# Side-chain replacements in a nanobody modelled against photoactive yellow protein

The starting design was a 113-residue nanobody directed at photoactive yellow protein from Bacteroidota.

Target sequence: MAKTLNFSEQDAFRVLDDAPEVVLDQADFGIIKMTRKGEVMHYNPYESALAGIAPQDALGKNFFTQIAPCTNNFMVAARFMQEEEPVDETIPYVFTYKMTPTKVTLRLLAPRGEDHVYLLVKKE

Starting nanobody: QVQLQESGGGLVQPGGSLRLSCAASGTLFDNSVMGWYRQAPGKERELVASIYVNGYKNYAESVEGRFTISRDNVKNTLYLQMNSLKPEDTAMYYCRDLIDDSWGQGTQVTVSS

Residues are numbered sequentially along each chain, not by an antibody scheme. All structures and binding effects described here were computed, not measured.

The nanobody's CDR2 spanned the target's P69–F74 stretch and Y93–T96 segment. CDR1 reached target F74, CDR3 lay against target Y93, V94 and P101, and framework L47 covered target M99 and P101. Each mutant was made from, and compared with, the best design so far, termed the incumbent. All replacements were in the nanobody.

## The CDR1 edge and the CDR2 face

The first mutant, N31L, changed a CDR1 asparagine that rested against target F74. Of the two designs, the incumbent was the better predicted binder. The mutant could not be placed reliably, and the contacts did not explain why a hydrophobic residue fared poorly beside a phenylalanine.

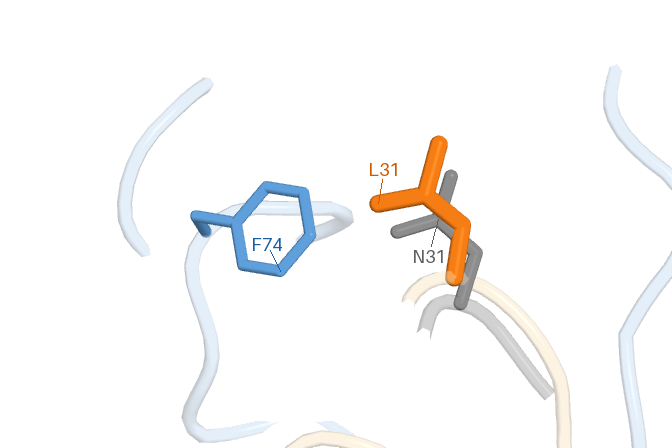
N31L beside target F74, with the old side chain gray, the new one orange and target residues blue. These views use one predicted model apiece and draw its polar contacts as dashes; only those that persist from model to model count as bonds in the text.

Y52K was paired with D101N. In CDR2, Y52 had contacted target C70, Y93 and V94 and hydrogen-bonded to T96 and the backbone of V94 and T96; in CDR3, D101 had grazed target K103. Against the incumbent, this mutant was predicted to bind far more weakly. No dependable pose emerged. Flexible, charged lysine seemed a poor substitute for a broad ring, although D101N may have contributed.

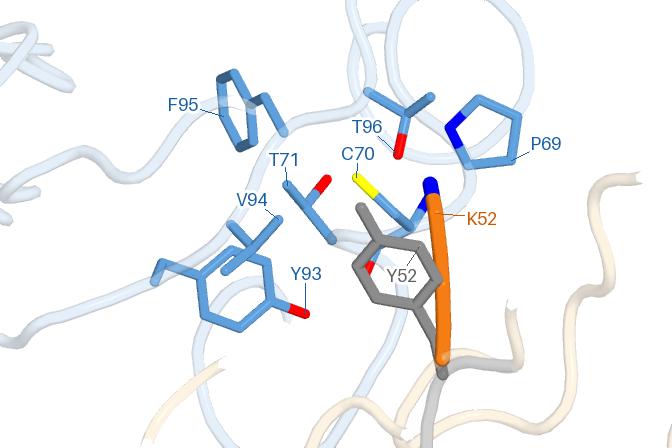
Y52K, overlaid on the incumbent's pose, with target C70 and Y93–T96.

S50N, Y52S and Y56N together altered the serine skimming target T96, the tyrosine at 52, and the tyrosine lying against target P69 and C70. The modelled interface bound much worse, and its geometry was uncertain. Exchanging both rings for small polar groups probably removed much of the contact surface.

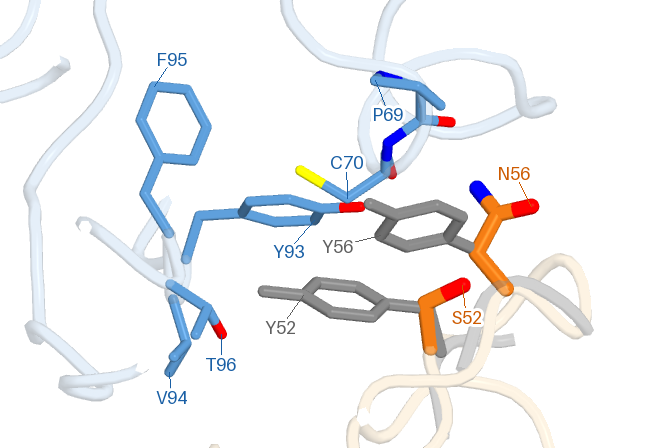
Y52S and Y56N, overlaid on the incumbent's pose, with target P69, C70 and Y93–T96.

The next mutant combined N58L in CDR2, where asparagine met target T96, with I99V in CDR3, where isoleucine met target Y93. The incumbent was predicted to be the better binder. Without a trustworthy pose, the loss of a polar amide could not be separated from the shorter reach of valine.

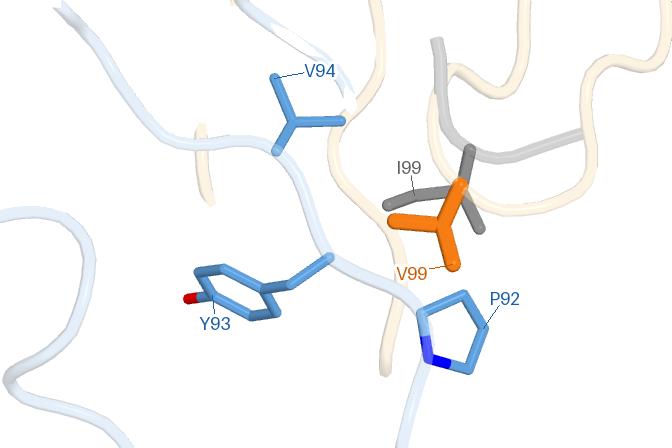
I99V with target P92, Y93 and V94.

Y52D alone replaced the tyrosine bridging target C70 and the Y93–T96 segment. Predicted binding was weaker than the incumbent's, and no clear placement was found. Aspartate offers little nonpolar surface and is costly to bury, which suggested that polarity could not stand in for the ring.

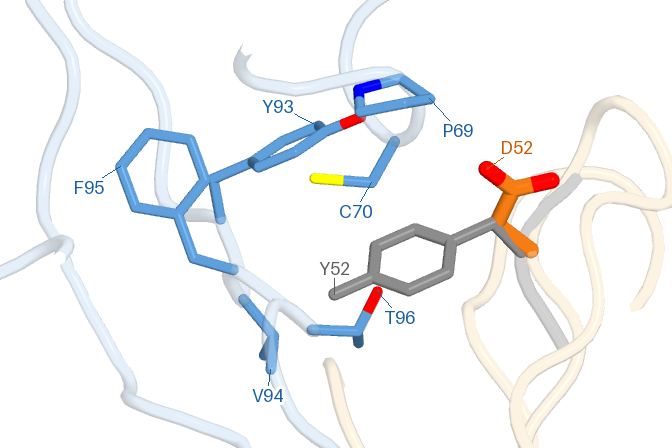
Y52D with target P69, C70 and Y93–T96.

Y52L, N58M and L98M changed the same tyrosine, the asparagine against target T96, and the CDR3 leucine against target V94 and P101. In the model, binding was far worse, with no settled pose. Leucine cannot form side-chain hydrogen bonds as tyrosine can, a plausible cause, though either methionine could also have mattered.

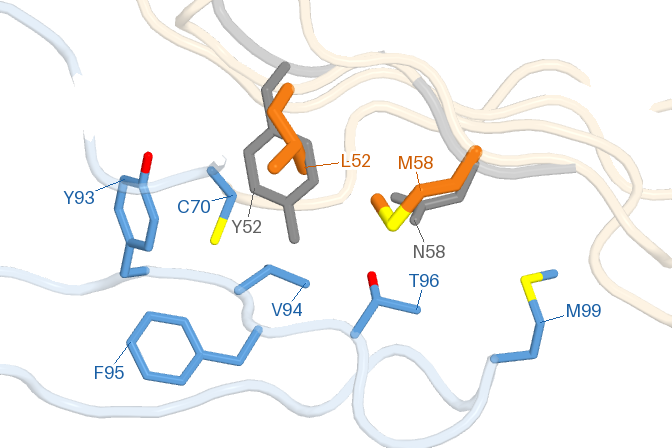
Y52L and N58M, overlaid on the incumbent's pose, with target C70, Y93–T96 and M99.

## CDR3 and the rim of CDR2

D101Q neutralized the CDR3 aspartate that lightly touched target K103. Neither design was predicted to bind appreciably better, and the incumbent was retained. Glutamine kept the same glancing contact, suggesting that the charge contributed little in this design.

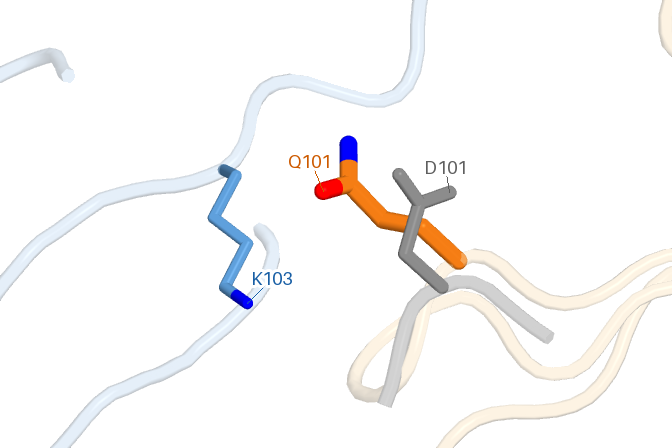
D101Q with target K103.

N54K replaced a CDR2 asparagine hydrogen-bonded to the backbone of target P69 and N72. The mutant was expected to bind far more weakly than the incumbent. Its position on the target was unresolved; a long lysine presumably could not reproduce bonds made by a short amide.

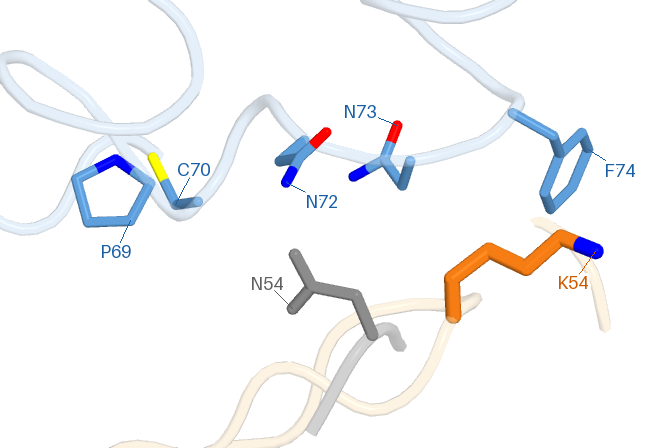
N54K with target P69, C70 and N72–F74.

I99F put an aromatic ring in place of the CDR3 isoleucine touching target Y93. The interface was predicted to bind better, and this mutant became the incumbent. F99 lay across target P92, Y93 and V94, and its backbone hydrogen-bonded to target K103. Wider coverage of this nonpolar strand apparently outweighed the loss of nanobody L98's contact with V94.

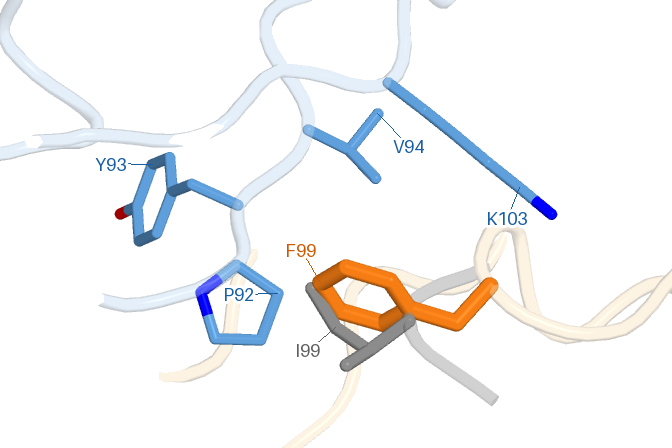
I99F with target P92–V94 and K103.

S50A and F99L then changed the serine brushing target T96 and the newly installed phenylalanine over target P92–V94. The mutant was the better predicted binder, and both replacements were carried forward. L99 kept the strand contacts without the backbone bond to K103, while A50 lightly touched target T96 and M99. Nanobody Y37, L47 and V53 gained contacts with target P101, T96 and F74, respectively. Aromaticity at 99 thus seemed unnecessary, but neither replacement could be credited alone.

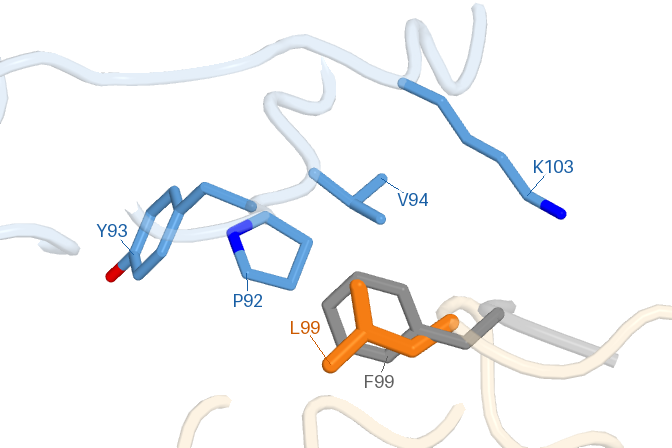
F99L with target P92–V94 and K103.

## CDR1, CDR2 and their flanking residues

F29S, S32N and Y59Q altered two CDR1 residues with no persistent target contact and a CDR2 tyrosine at the fringe of target M99. Predicted binding was far tighter, and the triple mutant became the incumbent. The new side chains touched no more than the old ones. However, nanobody N31 gained contact with target Y93 and a hydrogen bond to the P92 backbone, while nanobody V33, Y37 and L47 loosened from target V94, P101 and T96, respectively. CDR1 may have been repositioned, though no single replacement was isolated.

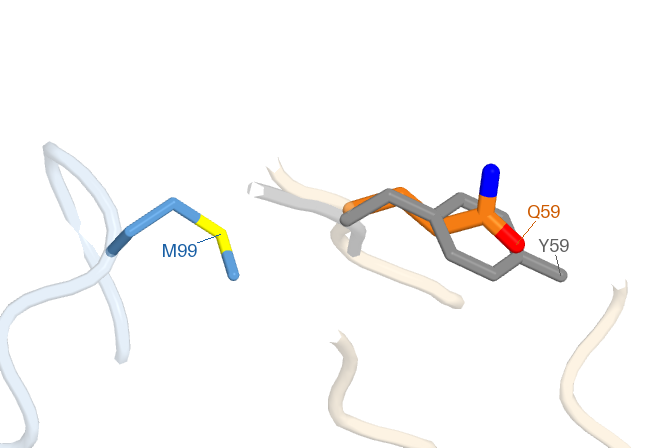
Y59Q with target M99.

N54Q lengthened the amide bonded to the backbone of target P69 and N72, and Q59R put a charge where glutamine grazed target M99. The computed interface bound much worse and had no reliable geometry. One extra methylene may have displaced the amide from its partners, although an effect of the arginine was not excluded.

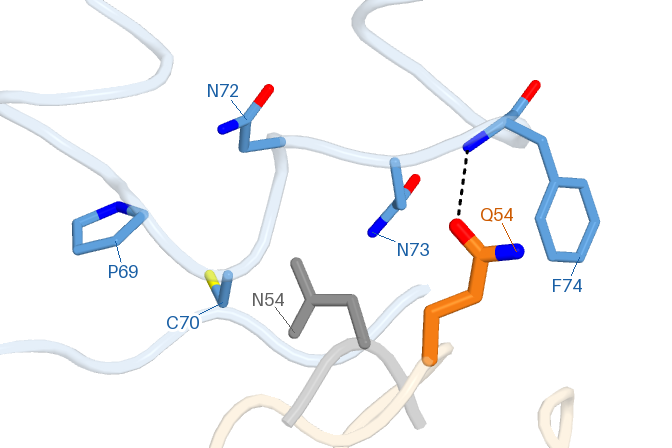
N54Q with target P69, C70 and N72–F74.

Y56Q and N58G replaced the ring against target P69 and C70 and the asparagine that by now touched target M99 and bonded to the T96 backbone. The incumbent was by far the better predicted binder. Q56 retained only P69, G58 scarcely reached M99, and nanobody Y52 no longer lay against T96. Nanobody R96 also came near the like-charged target K103. Smaller side chains appeared to have loosened the CDR2 face.

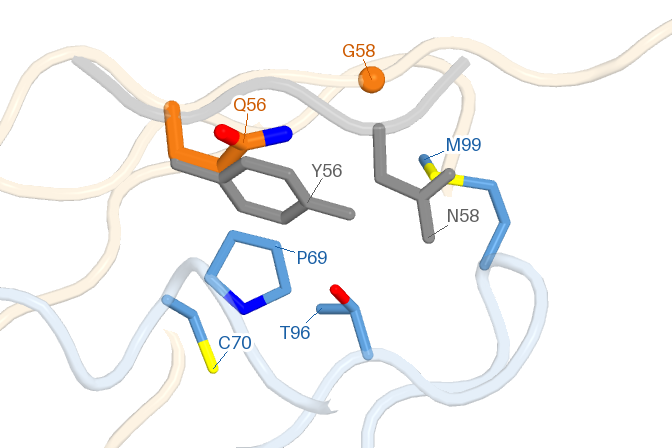
Y56Q and N58G with target P69, C70, T96 and M99.

N31Y was combined with Y52L. N31 had touched target M75 and Y93 and bonded to the P92 backbone; Y52 had touched target C70 and T96 and held its hydrogen bonds to V94 and T96. The mutant was predicted to bind far more weakly and could not be positioned with confidence. Disruption of either set of hydrogen bonds might have been responsible.

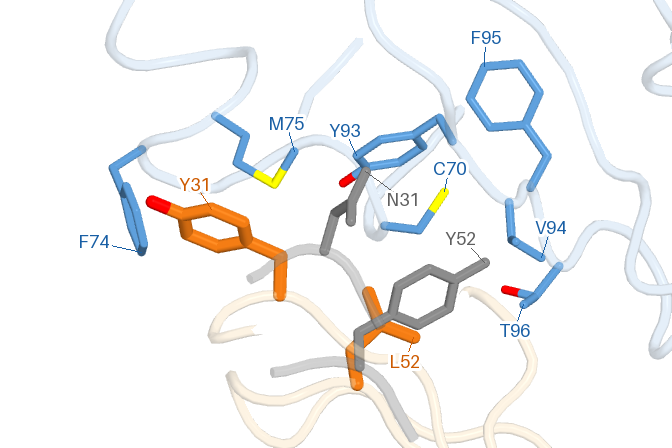
Y52L and N31Y with target C70, F74, M75 and Y93–T96.

D30R reversed the charge of a CDR1 residue resting on target M75, while A50S and Q59Y restored the starting residues at the margins of target T96 and M99. Modelled binding was much worse. R30 only skimmed target F74 and M75, and the restored residues remained marginal. Nanobody V33 regained target V94, but Y52 lost its nonpolar contact with target T96 and N58 its backbone bond there. Weakening around T96 was a possible cause, attributable to no single replacement.

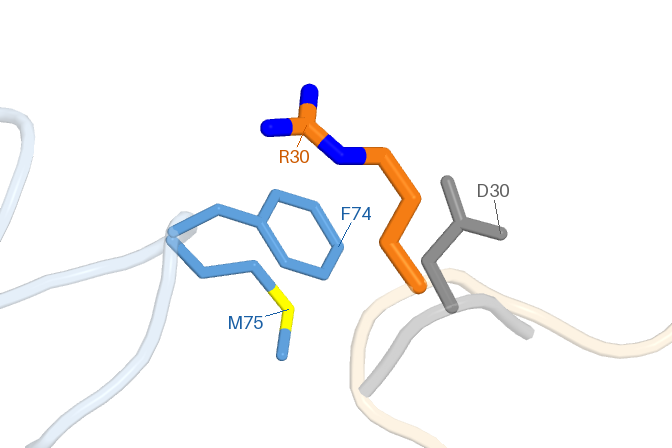
D30R with target F74 and M75.

V33I enlarged a CDR1 valine that just reached target V94. The better predicted binder was the incumbent. I33 nevertheless settled against V94, and nanobody D30 and Y52 gained contacts with target F74 and Y93, respectively. These added contacts did not explain the decline.

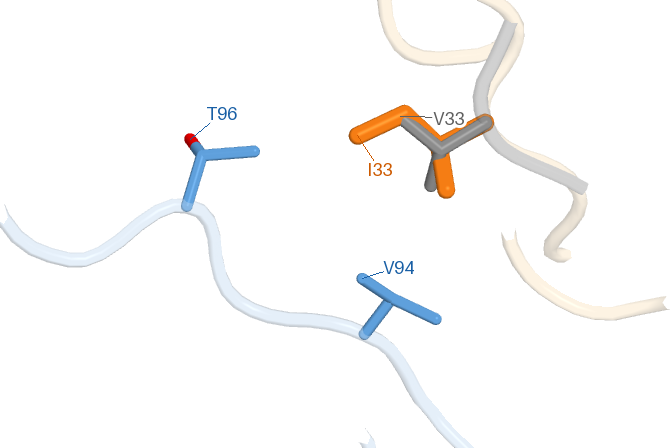
V33I with target V94 and T96.

V33T made that valine polar, and N54G removed the amide bonded to the backbone of target P69 and N72. Against the incumbent, predicted binding was far weaker. T33 contacted target V94, but G54 merely brushed target N73. Nanobody N31 lost target P92 and Y93, and Y52 traded its hydrogen bond to V94 for nonpolar contact. New contacts from nanobody V53 to target N73 and M75 apparently could not offset the lost hydrogen bonds.

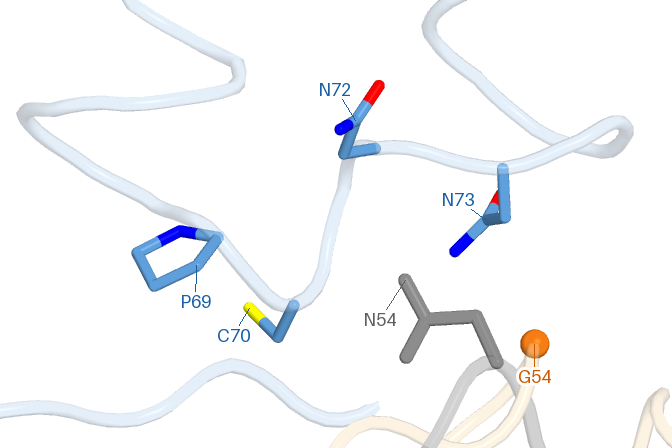
N54G with target P69, C70, N72 and N73.

## The interface as a whole

The best design overall was the incumbent established by F29S, S32N and Y59Q, which also carried S50A and I99L. It was predicted to bind far better than the start, with a confidently modelled interface.

Final nanobody: QVQLQESGGGLVQPGGSLRLSCAASGTLSDNNVMGWYRQAPGKERELVAAIYVNGYKNQAESVEGRFTISRDNVKNTLYLQMNSLKPEDTAMYYCRDLLDDSWGQGTQVTVSS

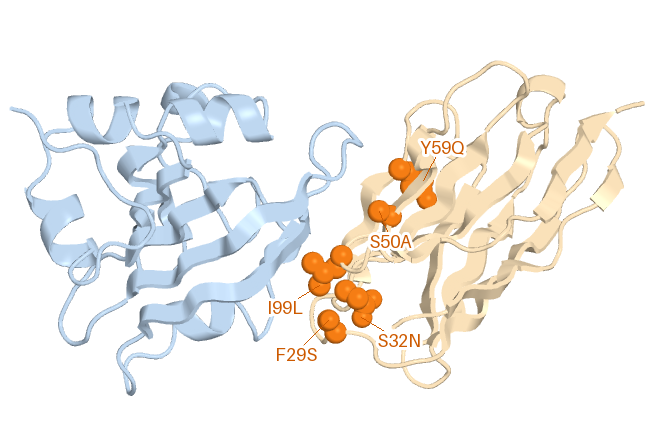
The final complex, with the target pale blue, the nanobody pale orange and side chains differing from the start as orange spheres.

The predictions favored a nanobody that combined nonpolar coverage with hydrogen bonds to exposed target backbone. At its centre, Y52 supplied a ring against target C70 and T96 and bonds to V94 and T96. Short amides at nanobody 31, 54 and 58 engaged the backbone of target P92, P69/N72 and T96, respectively, and Y56 covered target P69 and C70. Support for Y56 and N58 came only from combined mutants.

Target P92–V94 suited leucine or phenylalanine at nanobody 99, while leucines at 47 and 98 covered target V94, M99 and P101. Nanobody D30 rested on target M75. D101 formed a salt bridge with target K103 in the final design, although glutamine had been tolerated earlier.

The predictions disfavored replacing Y52, lengthening or removing the N54 side chain, placing bulky hydrophobic residues at 31, and enlarging V33. They favored keeping these residues and, as a group, the peripheral S29, N32 and Q59, which appeared to act indirectly.